Reading a YmaF family surface through a small helical binder

The binder in this post covers a patch of the target built from neighboring strands and the loops beside them. Much of the patch is greasy, with an exposed aromatic ring near its middle, but positively charged side chains sit around it. A good partner therefore has to offer both oily surface and well-placed negative charge. The target is a YmaF family protein from Anaerocolumna, and the binder is a 63-residue minibinder. Every structure and every outcome described here is computed; nothing has been measured in an assay.

Target sequence: MHLSNLGGSNLSGNNYNKNNNNCSRKQSHTHEYLGSVKVADRDDPHTHRFAGVTGEALPLPNGSHFHELENRTDFFDEHFHLMCTKTGPAISVGNDRHVHFVKGMTSVDDNHCHNFQFATLIEDPIGD
Starting binder sequence: MPSKEYLKQRAIEALKEAAKLSGLSDEDFDMFEKIADEFEFDDEEDVDTFVNMFSAIIRRRLR

Co-folded model of the target and the binder:
């Protein structure tokens, strides 16, 4: 039937994984990251901290790649914010290592949000 | 008063000092300039954040 052949993301959104499924069993990589969001909330200026690991590498048309990340900040001043964004392309940092730069905004919680910017740490695994 | 360019240059100068003390190569320094180009410097805390980010990356890269 149509749905099974289509498969929701099957129909057009099937870039997230290998459609042929058995031709690539190679693990990609992820990146650790940590930082603080920028100060926000005009009435009560404050920041939040975060730390996490990105998702696996996703290809870009130019042959580079990016990652997705989802996280939440620390709980501070009786609230926290969510983070859901994509990294920029790979940035070489020597010795065949790379990082990614991330810019974004948190969710709106407690009637405000925060901007953030950071570079990830290098990739892992550092494979052969 | 401090412009974004002034803050960026201060961050780069701090990296040059660290590079000298740590024995980093010219190629190592070039990579941090690329990251500085992506970074938005609005205030002094951003300079500190950038320098700390550099230290973390270098420690992981160097083992």
């Amino acid at each position: 039937m149509h749905l099974s052949n289509l498969g929701g993301s099957n129909l057009s959104g099937n870039n997230y994984n290998k459609n042929n499924n058995n031709c690539s069993r190679k693990q990609s990589h992820t990146h650790e990251y940590l930082g603080s969001v920028k100060v926000a909330d005009r009435d009560d200026p404050h920041t939040h901290r975060f730390a996490g690991v990105t998702g696996e590498a996703l290809p870009l048309p130019n042959g580079s790649h990016f990652h997705e990340l989802e996280n939440r900040t620390d709980f501070f001043d009786e609230h926290f914010h969510l983070m859901c964004t994509k990294t920029g392309p790979a940035i070489s940092v020597g010795n065949d290592r790379h990082v990614h730069f991330v810019k974004g905004m948190t969710s709106v919680d407690d009637n405000h949000c925060h901007n953030f910017q950071f570079a990830t740490l290098i990739e892992d695994p550092i494979g052969d | 008063m401090p412009s974004k360019e002034y803050l960026k240059q201060r961050a780069i100068e701090a990296l040059k000092e660290a590079a000298k003390l740590s024995g980093l190569s010219d190629e190592d320094f070039d990579m941090f300039e690329k990251i500085a180009d992506e970074f938005e410097f609005d205030d002094e805390e951003d300079v500190d954040t950038f320098v700390n980010m550099f230290s973390a990356i270098i420690r992981r890269r160097l083992r």

In the starting design, the binder's second and third helices and the loop between them do the work. M31 and I35 rest on the target's V93 and I91. E38 and F39 cover the target's F101, and F39 also reaches Q117. E40 forms a salt bridge with the target's K103, while D42 and D46 do the same with K38. On the third helix, M53, I57, R60 and R61 run along the target's V99, F118, A119, L121 and I122 and back to V93. This design is the first reference, and each mutant is compared with the reference of the moment.

The first mutant is M31L+F39R, and it is predicted to bind far worse, so the reference stays. M31 lies against the target's V93 from helix 2, and F39 covers F101 and Q117 from the loop. With both changed, the model no longer settles on a credible complex, so there are no new contacts to read. Swapping an aromatic ring for a charged chain beside F101 is a plausible cause, but the pair can't be separated here.

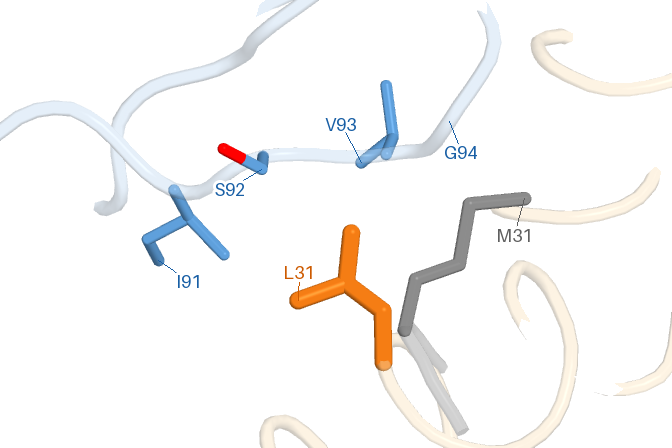
M31L with the old side chain in gray, the new one in orange and the target's I91, S92, V93 and G94 in blue, the mutant being laid onto the earlier design's pose. Dashes in these pictures mark polar contacts in a single prediction; some don't hold up in repeat predictions, and the text doesn't count them.

E38N+E40L comes next, and the predicted effect is strongly negative; the reference is kept. E38 sits at the end of helix 2 against the target's F101. E40, in the loop, pairs its charge with K103 and uses its backbone to hydrogen-bond Q117. The mutant again has no trustworthy pose. Leucine can't form a salt bridge, which may matter, though two edits changed together.

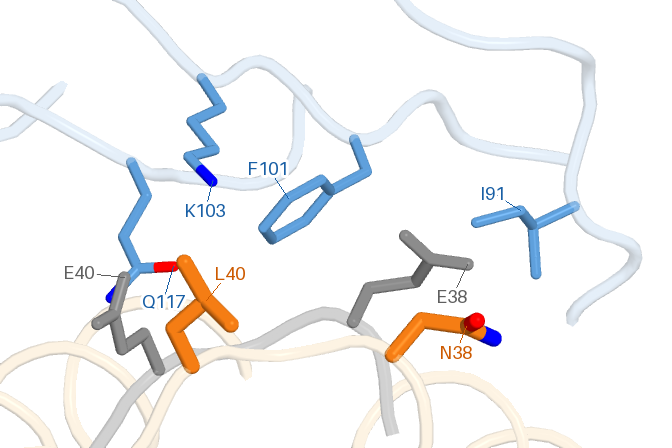
E38N and E40L, with the target's I91, F101, K103 and Q117.

N52R is computed to be neutral, and the reference is unchanged. N52 is on helix 3 and has no steady contact with the target; neither does the arginine that replaces it. With nothing touched before or after, a flat result is unsurprising.

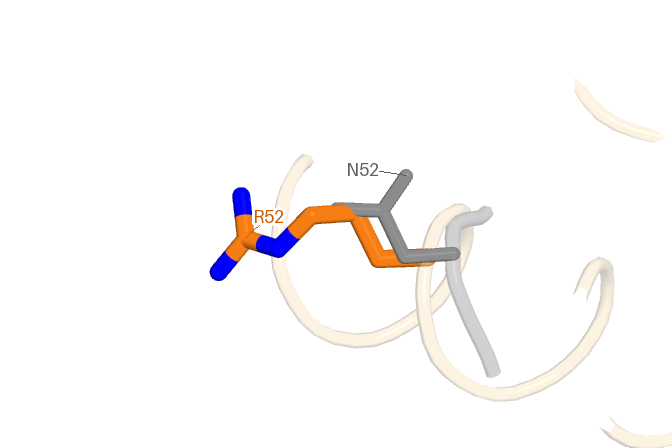
N52R on helix 3, where no target residue is close enough to be drawn.

D46E ranks about level with the reference, which is not replaced. D46, on helix 3, forms a salt bridge with the target's K38. The longer glutamate only grazes K38 and Q117, but the binder's E40 now forms a salt bridge with K38. Negative charge therefore still reaches that lysine, which may be why the swap costs so little.

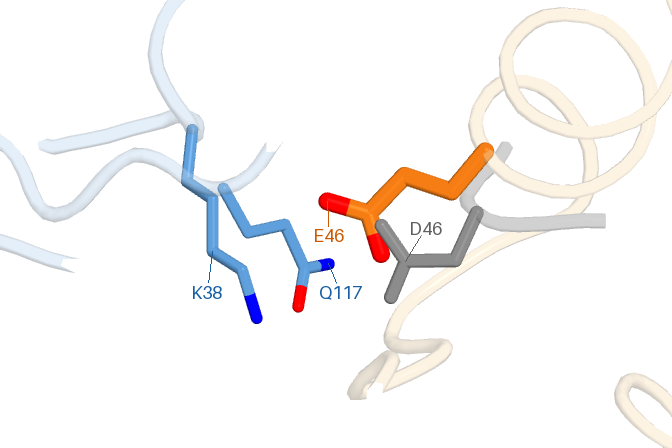
D46E, with the target's K38 and Q117.

R60Q is computed to be favorable, and it becomes the new reference. R60 sits near the end of helix 3, paired with the target's E32 and lying over L121 and I122. Glutamine gives up the salt bridge but keeps both greasy neighbors, and its side chain hydrogen-bonds the backbone of I122. Elsewhere, F54 gains contact with the target's A119, while R61 loses its packing on V93 and R97. A neutral polar chain may simply suit this oily edge better than a charged one.

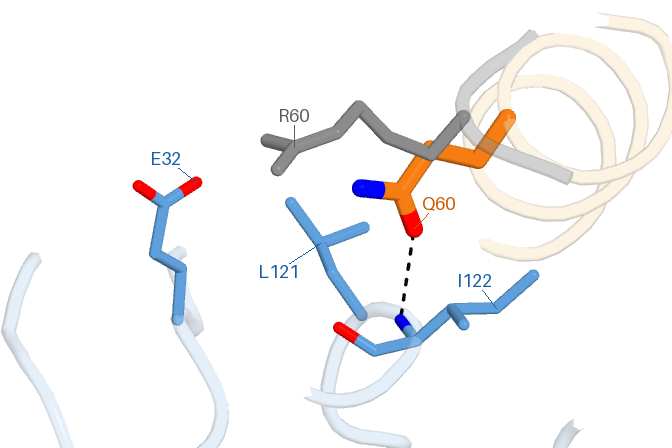
R60Q, with the target's E32, L121 and I122.

With R60Q in place, E38N+R61H is predicted to be harmless, neither gaining nor losing rank, so the reference stays. N38 still lies against the target's F101. R61, one residue on from Q60, hydrogen-bonds the backbone of V93 through its side chain and packs on G94 and N95. H61 keeps the bond to V93, and its own backbone adds one to R97. Preserving these main contacts probably explains the even result.

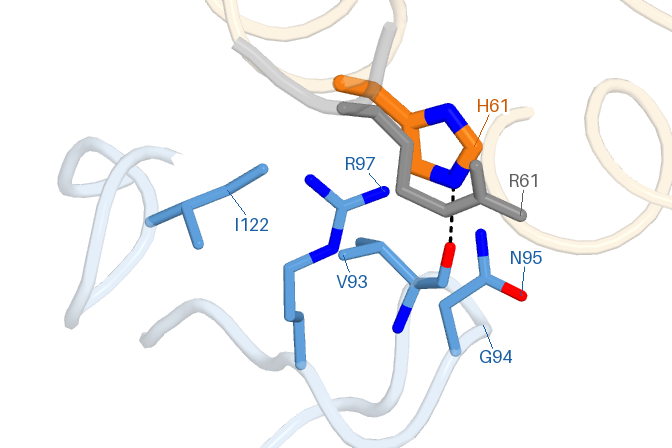
R61H, with the target's V93, G94, N95, R97 and I122.

F39N is predicted to bind far worse, and the reference holds. Here the loop phenylalanine changes alone. It covers the target's F101 and Q117; with asparagine, no reliable complex is predicted. Asparagine is smaller and polar and has no ring to set against F101, a likely reason for the collapse.

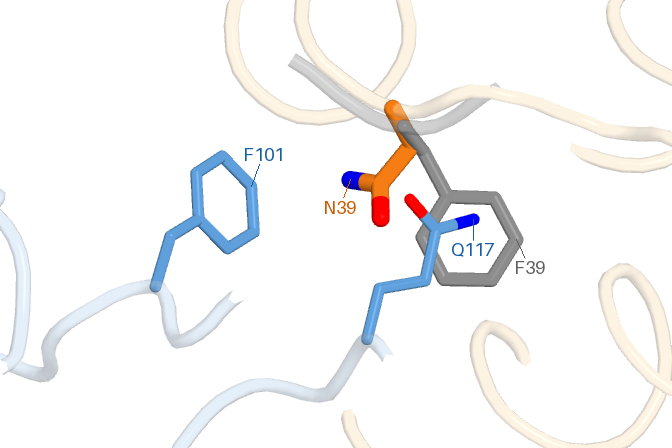
F39N, with the target's F101 and Q117.

D28P ranks about the same as the reference and is not carried forward. D28 is near the start of helix 2 and only brushes the target's V93 and G94; proline still brushes V93. Around it, M31 gains contact with I91, I35 with F101 and R61 with V93, yet these additions bring no predicted benefit. Proline often disrupts helices but is better tolerated near their beginnings, which may be why it does no harm.

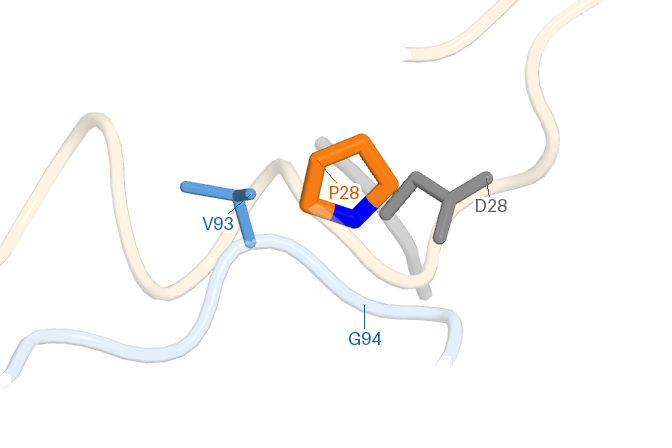
D28P, with the target's V93 and G94.

E38S is computed to be neutral, and the reference remains. Serine is much shorter than glutamate and carries no charge, yet it still packs on the target's F101. The negative charge at this position seems dispensable, in keeping with the even result for the mutant that carried E38N and R61H.

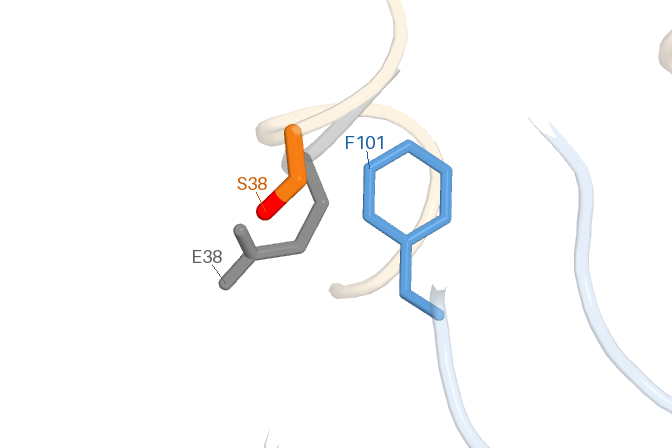
E38S, with the target's F101.

E38Q+A56L ranks higher, and the pair is carried forward as the new reference. Q38 stays against the target's F101, now uncharged but about as long as the glutamate it replaces. On helix 3, both A56 and L56 only skim L121. M31 also picks up contact with G94. The contacts at the two edited positions hardly change, so they don't explain the gain, and nothing here shows which edit supplies it.

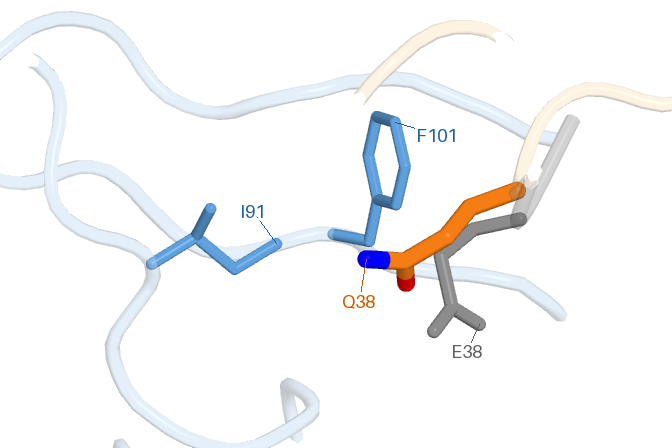
E38Q, with the target's I91 and F101.

E40D is predicted to be severely harmful, and the reference stays. In this reference, the clearest contact of E40 is the hydrogen bond from its backbone to the target's Q117. Aspartate keeps the negative charge but is shorter, and the predicted complex falls apart. Charge alone seems not to be enough; side-chain length may matter too.

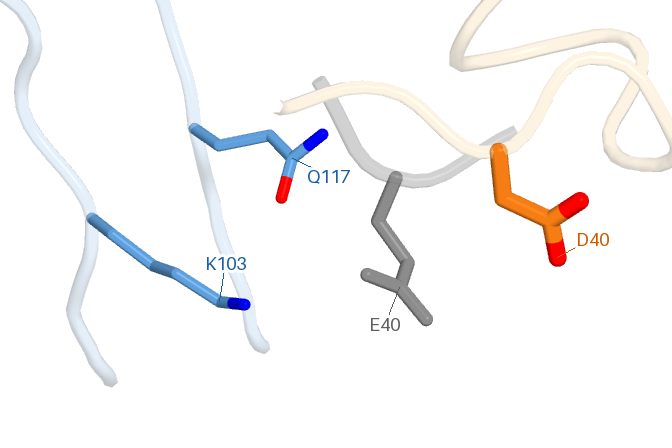
E40D, with the target's K103 and Q117.

E40N is also computed to be highly unfavorable, leaving the reference as it was. Asparagine is both shorter than glutamate and uncharged, and again no dependable pose emerges. A backbone hydrogen bond doesn't inherently require glutamate, so that contact alone can't account for the loss. The inference is that this loop needs something particular from the glutamate side chain.

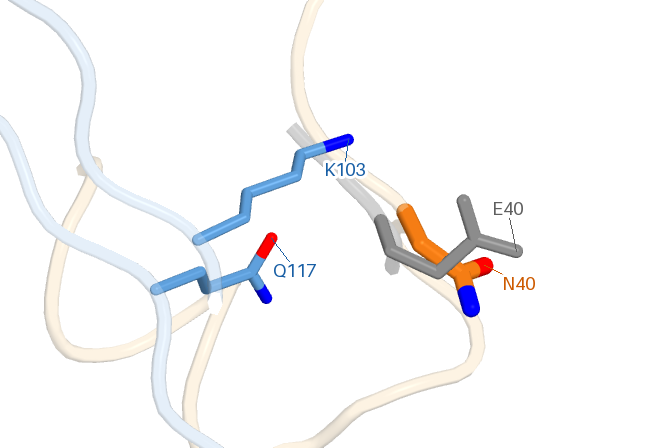
E40N laid onto the earlier design's pose, with the target's K103 and Q117.

F39E+I57M ranks far lower, and the reference is retained. F39 covers the target's F101 and Q117, while I57, on helix 3, fills a greasy spot by V99, L121 and I122. No believable complex is predicted for the mutant. Putting a charge where the aromatic ring was is a plausible cause, given what F39N does alone, but the share due to I57M is unknown.

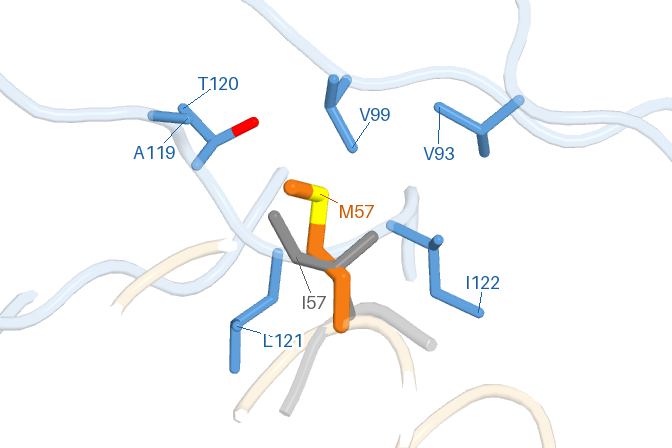
I57M, with the target's V93, V99, A119, T120, L121 and I122.

N52R returns, now on a reference with Q38, L56 and Q60, and this time it is predicted to bind better. It becomes the new reference. R52 still has no steady contact with the target. The changes lie elsewhere: D43 replaces D42 as a salt-bridge partner of K38, E45 packs on K38 and its side chain hydrogen-bonds the backbone of V39, and R61 loses a bond to the backbone of G94. Why a distant arginine should help here, after making no difference earlier, isn't clear from its contacts.

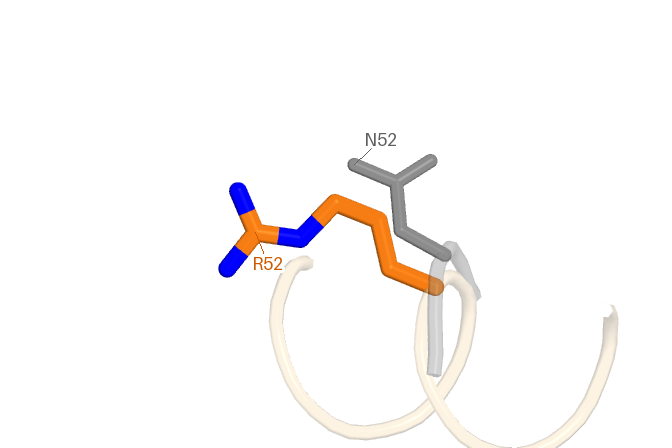
N52R on the updated design, where no target residue is close enough to be drawn.

E45K is predicted to be very harmful, so the reference stands. E45, at the start of helix 3, packs on the target's K38 and V39 and hydrogen-bonds the backbone of V39. Lysine has no steady contact with the target. D42 regains a salt bridge with K38, but D43 loses its own, and I35 and T49 lose packing on F101 and F118. Placing a positive charge near K38 probably causes repulsion.

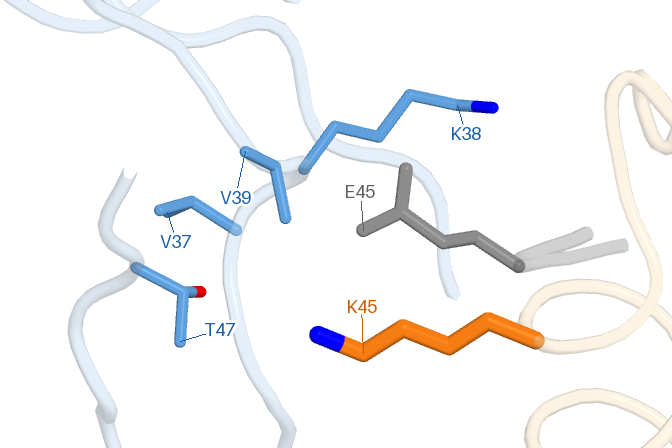
E45K, with the target's V37, K38, V39 and T47.

I35V is computed to be unfavorable, plainly though not drastically, and the reference is kept. I35 packs on the target's I91 and F101 from helix 2. Valine, one carbon shorter, only grazes I91. T49, L56 and I57 also lose packing, on F118, L121 and V93 respectively. The smaller side chain likely fills this greasy spot less well.

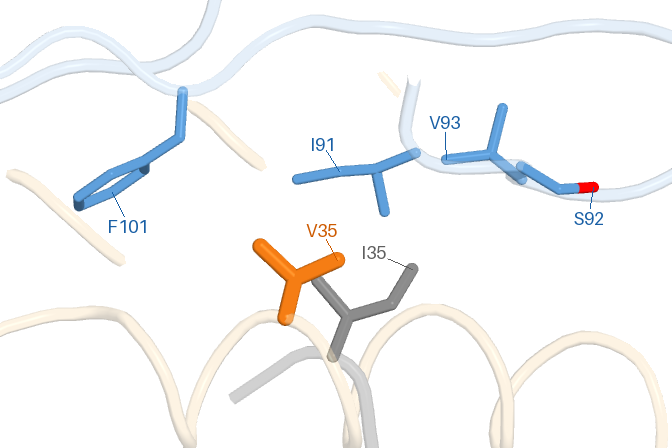
I35V, with the target's I91, S92, V93 and F101.

M53H ranks far lower, and the reference is not replaced. M53, on helix 3, lightly touches the target's L34 and A119. Histidine appears to do more, with a side-chain hydrogen bond to the backbone of L34 and packing on F118. Yet I35 and F54 lose contact with F101, and T49 with F118. A more polar side chain may be a poor fit among greasy neighbors, whatever it gains locally.

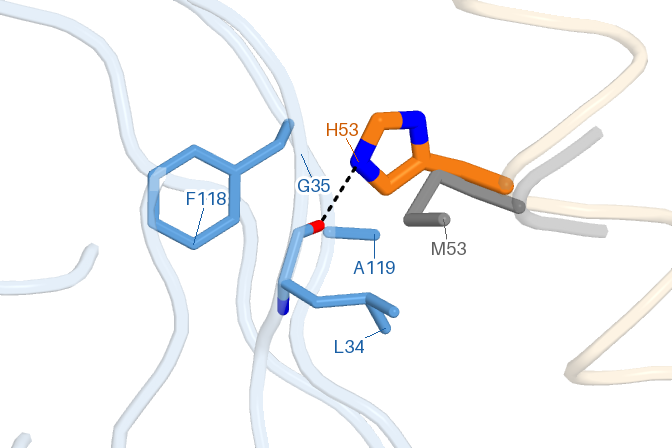
M53H, with the target's L34, G35, F118 and A119.

The overall best is therefore the design carrying E38Q, N52R, A56L and R60Q, predicted to bind far better than the starting one.

Final binder sequence: MPSKEYLKQRAIEALKEAAKLSGLSDEDFDMFEKIADQFEFDDEEDVDTFVRMFSLIIRQRLR

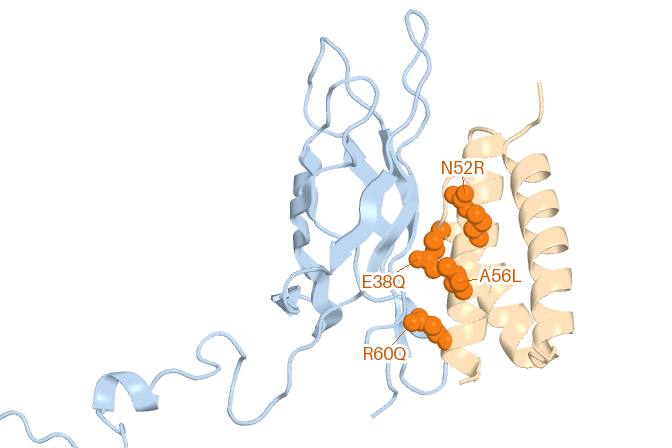
The whole final complex, with the target in pale blue, the binder in pale orange and the side chains that differ from the start as orange spheres.

What does this target want from a binder? The predictions favor an aromatic side chain at F39, over the target's F101 and Q117; asparagine fails there alone, and both charged replacements fail in company. They favor glutamate at E40, near K103 and Q117, since shorter or uncharged substitutes all do badly, although leucine was tried only in a pair. Position 38 is more forgiving: it needs no charge, and glutamine belongs to the best design, with its own share of the gain unproven.

Around the target's K38, the predictions favor negative charge. Glutamate works in place of D46, but lysine at position 45 is best avoided. Along the greasy strands, I35 should keep its full size and M53 should not become histidine. M31L and I57M were never tested alone, so they remain open. At the edge by L121 and I122, glutamine at position 60 is favored over arginine. Finally, N52R is a reminder that an edit without target contacts can depend on the design around it, so a neutral result in one version need not hold in the next.